The target was an L,D-TPase catalytic domain-containing protein from Verrucomicrobiota.

Target sequence: MVISLSRQRAFVYVGNRLAIDSPICSGKRTGMTPKGQFTILEKDLNHRSTIYGNFVDNLGRVVKAGVSTRIDSAPSGTHFVGAPMKRFLRMTLKGIGLHAGYLPGYPDSHGCIRLPADMATIIYNMVPLGTPVVVE

Starting binder sequence: QEENEESSEEAVEQFIEMKAEVRFILKRLIRSIRNGEKLSKEDLDKFEDDYYDMYFFMIKNGFPVEEADAVFDRMEAIIQEEAAAANQ

This is the structural model for those sequences.
């Protein structure tokens, strides 16, 4: 699998044939999505971020959105709920990987590679643990 | 001057302890790779949490965040080497 940060595309090859060409949304700033060679270390269908998410009350209502457990304090009577990262394919120990998410048309994530939901499903089912990923 | 030196020593000692914790987790992950086992989600989540703890520790203490990134980039390189070798 090849991730092009400059083109904002993900390419999945079967042998020498291009099988998938998907749009992506990567990290907002240079260096947030690391370049290099990686492998898929973990697959998790219903992963949730441990760092980014929302504070919600006991009724499940969002009281404060777009928070980080490392920066923000939970308002009284609320608890942290991590942002969903469905069909997560982990590339790094730091928790960078591919998952289903919103694509605004420009780089906008905290470092992860967002895929359209249909592409995330296809790629997740096609890509085994240990698959090489080159980010360029 | 004396207060600054003691404060810096405490921060350096805490940084060393944070590195030791993540190194311990890394050893377990490497063992799992070599044994062909799934990586522990608990260990992966804890490793990720420890990265962000160290990253924000650097900011809080006025240290370059590049030092935290260097530690984790080295550990990342080790795990990726082990994963590549296991796939051969």
């Amino acid at each position: 699998m090849v991730i092009s940060l400059s083109r904002q595309r993900a390419f999945v090859y079967v042998g020498n044939r291009l099988a998938i060409d998907s749009p992506i949304c990567s990290g907002k700033r240079t260096g947030m999505t690391p370049k290099g060679q990686f492998t898929i270390l973990e697959k998790d269908l219903n992963h949730r971020s441990t760092i980014y998410g929302n504070f919600v009350d006991n009724l499940g209502r969002v009281v404060k959105a777009g928070v980080s457990t490392r920066i923000d304090s939970a308002p009284s009577g609320t608890h942290f709920v991590g942002a969903p990262m469905k069909r997560f394919l982990r590339m790094t120990l730091k928790g960078i990987g591919l998952h289903a998410g919103y694509l605004p048309g420009y780089p906008d994530s905290h470092g992860c590679i967002r895929l359209p939901a249909d592409m995330a499903t296809i790629i997740y089912n096609m890509v085994p643990l240990g698959t090489p990923v080159v980010v360029e | 001057q004396e207060e600054n030196e003691e404060s810096s020593e405490e921060a350096v000692e805490q940084f060393i302890e944070m590195k030791a914790e993540v190194r311990f987790i890394l050893k377990r992950l490497i063992r799992s790779i070599r044994n062909g086992e799934k990586l522990s989600k608990e260990d992966l989540d804890k490793f990720e949490d420890d990265y962000y703890d160290m990253y924000f520790f650097m900011i809080k203490n006025g240290f370059p965040v590049e030092e935290a990134d260097a530690v984790f980039d080295r550990m990342e390189a080790i795990i990726q080497e082990e994963a590549a070798a296991a796939n051969q």

All structures and binding effects described here were computed, and none was tested by experiment.

## Variant 1: L44->S

As a result of L44->S, much of the predicted affinity was lost. In the binder's second helix, L44 had rested against target strand residues E42 and R90. With serine, the complex could not be modeled reliably, perhaps because so short and polar a side chain cannot cover their hydrocarbon stems. The starting sequence remained the working design.

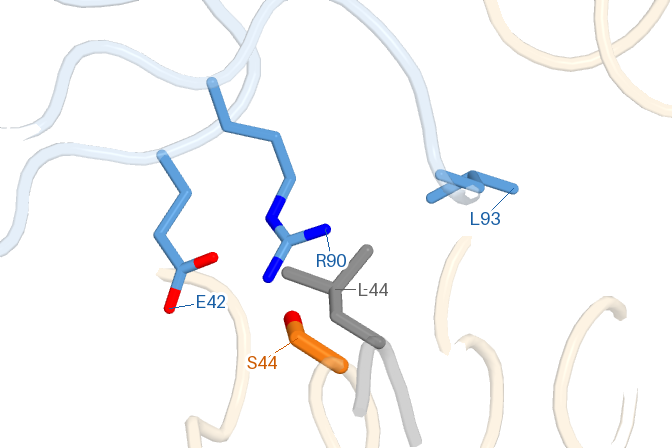
L44->S near target E42, R90 and L93, with the old side chain gray, the new one orange and target residues blue. Only one of the repeated predictions is pictured each time, with dashes for its possible hydrogen bonds; only those that persist from model to model count as bonds in the text.

## Variant 2: L44->F and E48->Q

With L44->F and E48->Q, predicted affinity decreased. Phenylalanine kept leucine's partners and also reached target L41 and L93. One turn along the helix, neutral Q48 touched target I51 and K94 but lacked glutamate's salt bridge to R90. Either the added bulk or the missing charge could have been responsible, and both edits were dropped.

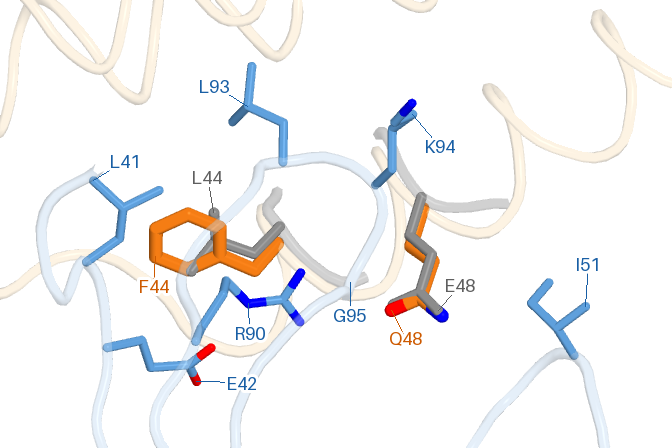
L44->F and E48->Q among target L41, E42, I51, R90, L93 and K94.

## Variant 3: L44->F

For L44->F alone, the computation gave weaker binding. The binder had no dependable placement even with E48 intact. Since serine had also fared poorly, the site beside target E42 and R90 seemed to prefer a medium-sized nonpolar side chain. Leucine stayed.

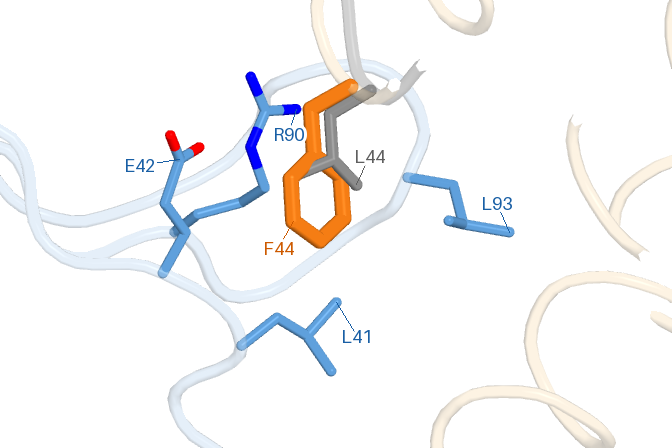
L44->F beside target L41, E42, R90 and L93.

## Variant 4: E76->P

With E76->P present, the binder's modeled hold loosened greatly. From the third helix, E76 had lain against target loop residues T92 and L93 and hydrogen-bonded to the L93 backbone. Proline cannot make that side-chain bond and tends to distort helices, which may explain why no clear binding mode emerged. It was rejected.

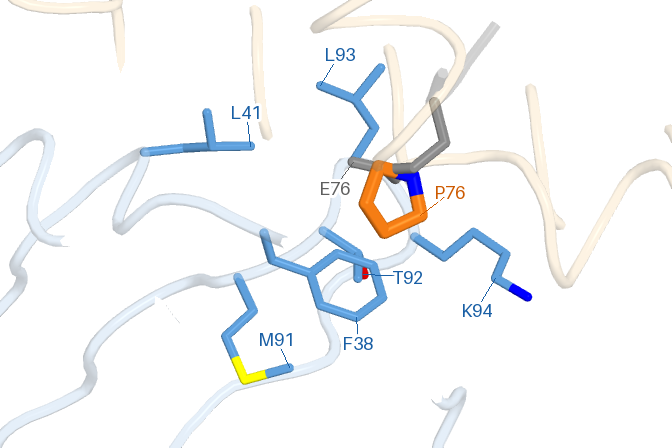
E76->P, laid onto the earlier design's pose, near target M91, T92 and L93.

## Variant 5: K41->E, L44->E and N87->L

Together, K41->E, L44->E and N87->L were likely a major setback. Binder K41 had formed salt bridges with target E42 and D44 and a hydrogen bond with H47, while binder N87 had bonded to the backbone of target G130. The variant's position on the target was uncertain. Placing glutamates beside an acidic patch plausibly caused repulsion, although no edit was isolated. None was kept.

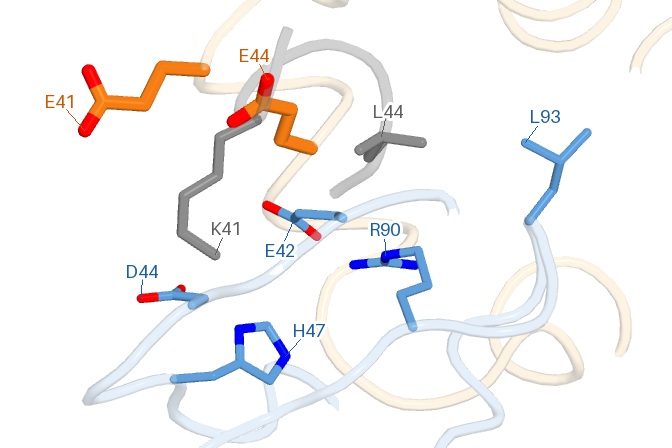
K41->E and L44->E, laid onto the earlier design's pose, near target E42, D44, H47 and R90.

## Variant 6: Q1->N and D49->E

Q1->N and D49->E were expected to improve binding. Binder residue 1 made no lasting target contact in either form. In the second helix, D49 had hydrogen-bonded to target T50 and held R70 through a salt bridge and a backbone hydrogen bond, whereas the longer E49 simply leaned on T50. These contacts did not explain the gain. Both edits entered the working design.

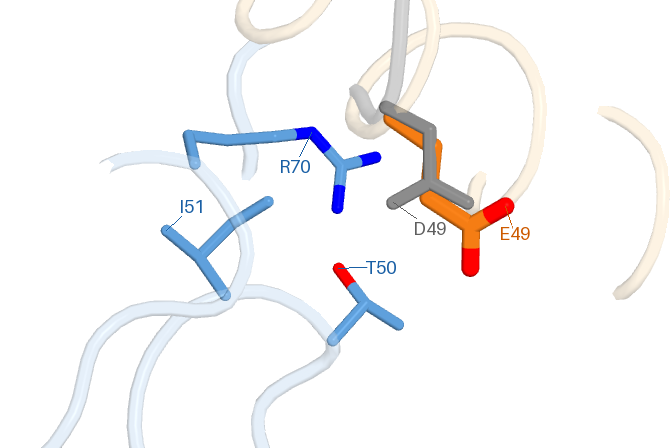
D49->E beside target T50, I51 and R70.

## Variant 7: E17->R and F56->V

As a result of E17->R and F56->V, some predicted affinity was lost. Position 17, in the first helix, had no stable contact before or after. Binder F56 had covered target loop residues R70 and I71, but valine only grazed R70. Losing the ring's broad surface was the likelier cause, despite new contacts from binder Y52 and F72 to target K94. Neither edit was retained.

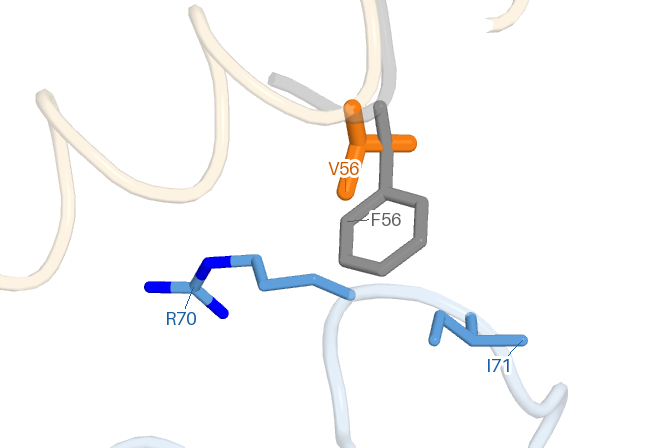
F56->V facing target R70 and I71.

## Variant 8: E49->H and F56->A

With E49->H and F56->A, computed affinity decreased. H49 gave up the contact with target T50, and A56, like valine, scarcely reached R70. The result again suggested a need for bulk at position 56, though histidine may have shared the cost. The working design was unchanged.

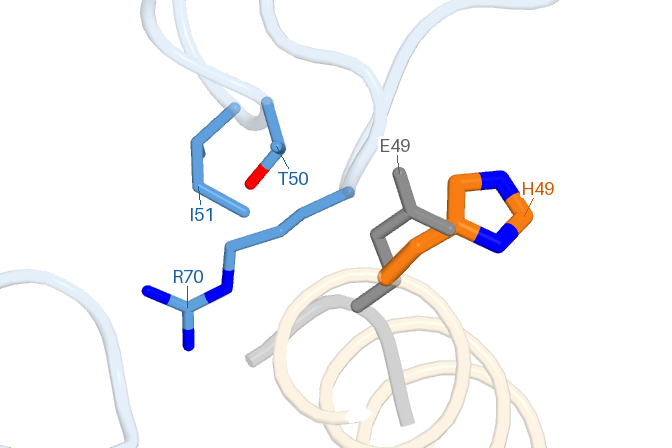
E49->H near target T50, I51 and R70.

## Variant 9: F47->V, E49->D and D69->W

The computed result for F47->V, E49->D and D69->W was weaker binding. V47 still touched target L93, D49 recovered its polar bonds to T50 and R70, and W69, in the third helix, settled against K94, which aspartate had only brushed. The contacts offered no clear explanation, although valine has less surface to bury than phenylalanine. The edits were discarded.

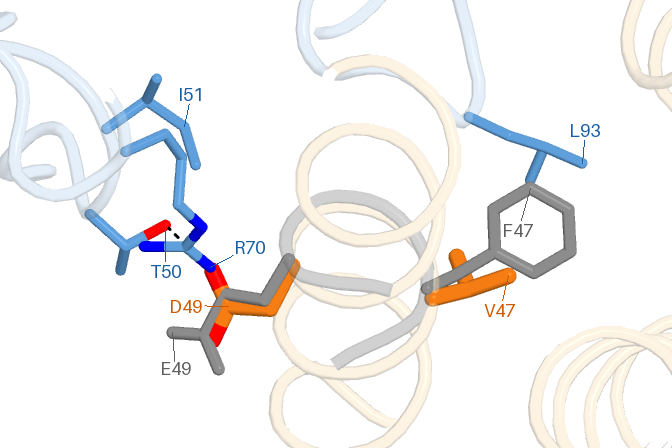
F47->V and E49->D with target T50, I51, R70 and L93.

## Variant 10: E49->D and E76->A

Once E49->D and E76->A were present, the predicted hold loosened sharply. No trustworthy arrangement of the complex was found. Aspartate at 49 had been compatible with a defined interface before, so suspicion fell on A76, which, like proline, cannot reach the target L93 backbone with a polar group. Both glutamates stayed.

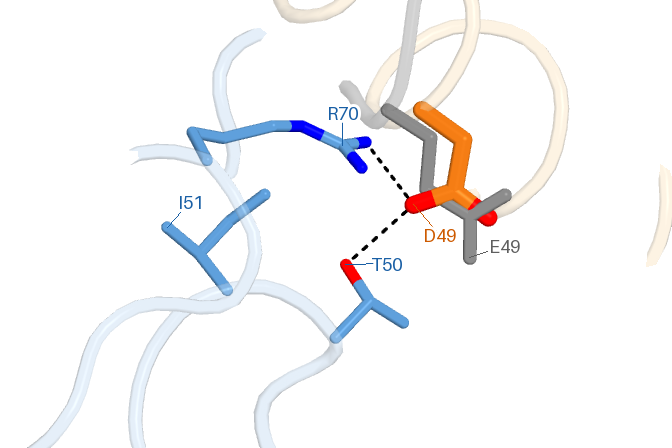
E49->D alongside target T50, I51 and R70.

## Variant 11: D73->E and A83->L

D73->E and A83->L, both in the third helix, were likely a setback for binding. E73 lost aspartate's salt bridge to target K94. A83 had fitted against target T39, whereas leucine only skimmed T39 and L41, and binder N87 parted from target G130. The longer side chains may have unseated this helix, and neither was adopted.

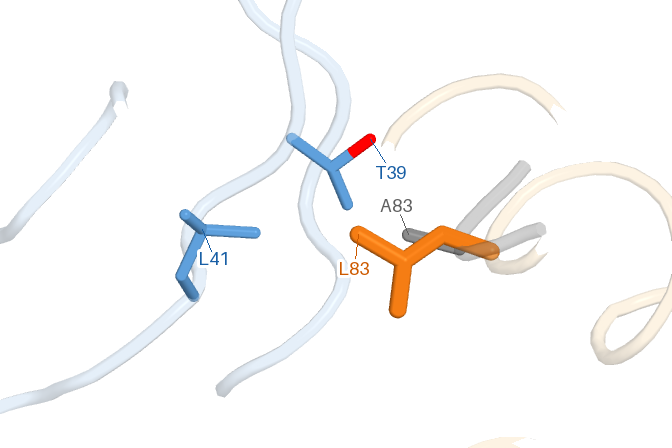
A83->L opposite target T39 and L41.

## Variant 12: F47->Y

F47->Y was expected to weaken binding. The ring still met target L93, but binder D45 lost its salt bridge to target R90, and binder K41 and E48 slipped from target D44 and G95, respectively. The added hydroxyl may have suited this nonpolar spot poorly and shifted the second helix. Phenylalanine remained.

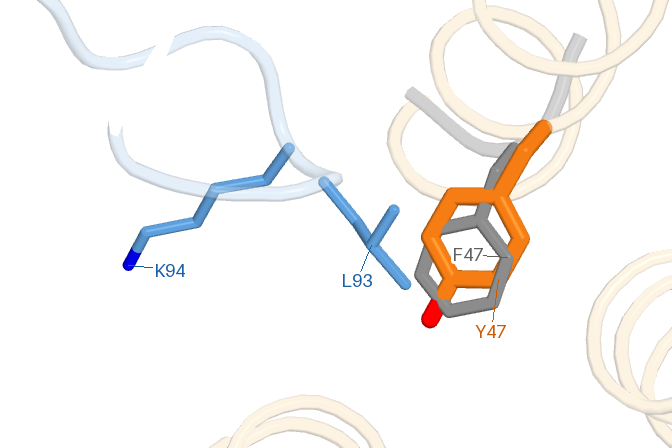
F47->Y next to target L93 and K94.

## Variant 13: V22->L, E76->Q and Q80->E

As a result of V22->L, E76->Q and Q80->E, predicted affinity was gained. Position 22, in the first helix, had no persistent target contact either way. Q76 hydrogen-bonded to the backbones of both target M91 and L93, while E80 gave up glutamine's bond to M91 but kept its contacts with F38 and T39. An amide can both donate and accept hydrogen bonds, so moving it to position 76 may have matched the exposed backbone better. Credit could not be divided, and all three edits joined the working design.

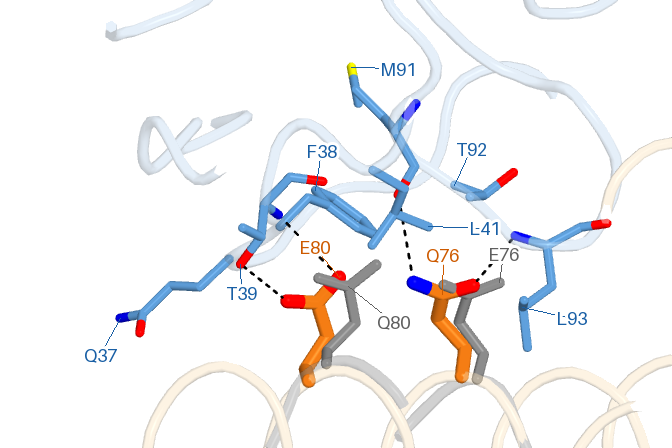
E76->Q and Q80->E along target F38, T39, M91, T92 and L93.

## Variant 14: L44->K and D53->E

With L44->K and D53->E, predicted affinity decreased steeply. The model no longer placed the binder with any certainty. Lysine put a positive charge where leucine had touched target R90, and lengthening D53 may have disturbed its salt bridge to target R70. The edits were not separated, but the result agreed with the earlier preference for leucine. Both were rejected.

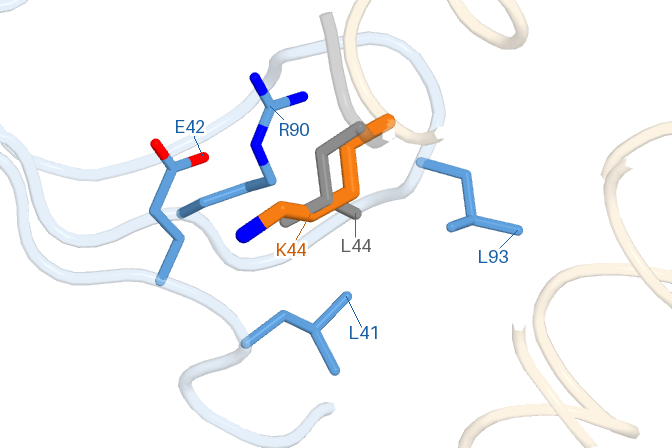
L44->K among target L41, E42, R90 and L93.

## Variant 15: D45->P

For D45->P, weaker binding was computed. D45 had formed a salt bridge with target R90, despite lying near the like-charged E42. Proline made no lasting contact, and binder K41 lost its salt bridge to target E42. Both the missing charge and a distorted second helix probably contributed. Aspartate was retained.

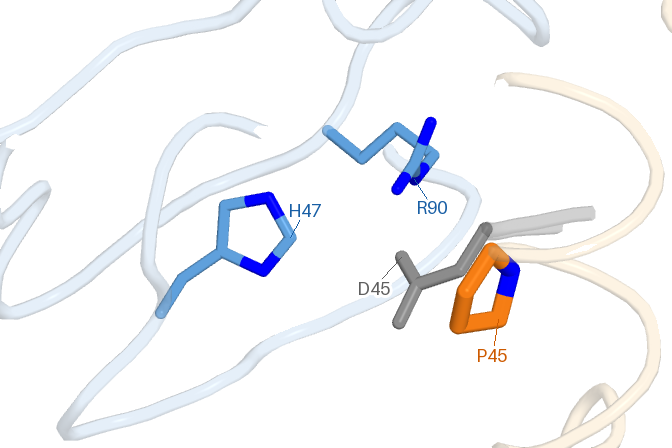
D45->P near target H47 and R90.

## Variant 16: Y52->H

With binder edit Y52->H present, the modeled hold tightened. Tyrosine had touched target I51 and K94 and hydrogen-bonded to the K94 backbone. Histidine kept only I51, while binder E49 gained contact with target R70. The smaller ring may have let its neighbors settle better, but the contacts alone did not account for the improvement. The edit was kept.

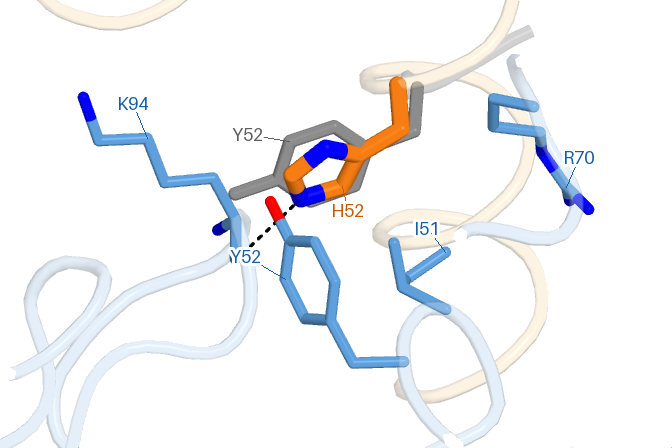
Binder Y52->H among target I51, Y52, R70 and K94.

## The final design

Variant 16 was the best design overall, with a confidently modeled interface and far better predicted binding than the start. It carried Q1->N, V22->L, D49->E, Y52->H, E76->Q and Q80->E.

Final binder sequence: NEENEESSEEAVEQFIEMKAELRFILKRLIRSIRNGEKLSKEDLDKFEEDYHDMYFFMIKNGFPVEEADAVFDRMQAIIEEEAAAANQ

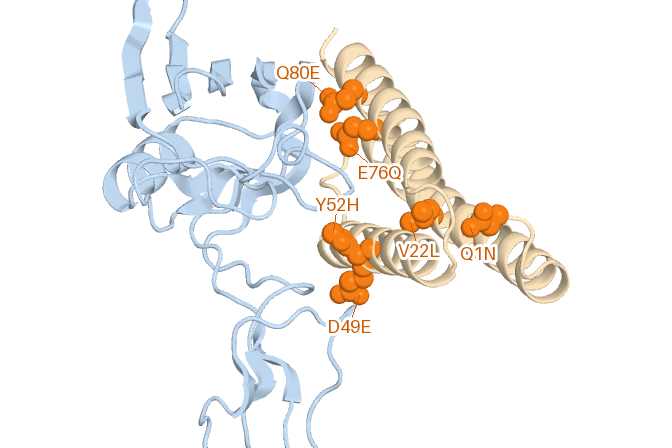
The final complex, with the target pale blue, the binder pale orange and side chains that differ from the start as orange spheres.

## What the target wanted

On the binder's second helix, the predictions favored leucine at 44 against target E42 and R90, phenylalanine at 47 against L93, histidine at 52 against I51, and a large ring at 56 over R70 and I71. Complementary charges surrounded these contacts: binder K41 faced target E42 and D44, binder D45 and E48 faced R90, and binder D53 faced R70. Binder E49 lay against target T50 and R70.

On the third helix, they favored long polar side chains, with Q76 and E80 bonding to the target backbone at M91, L93 and T39, and possibly a small residue at 83. Support for positions 41, 48, 49, 53, 56, 80 and 83 came only from combined edits and was less certain.

The predictions argued against proline in either helix, small, aromatic or charged replacements for L44, a hydroxyl on F47, and short side chains at 56 or 76. Extra contacts alone did not ensure better predicted binding.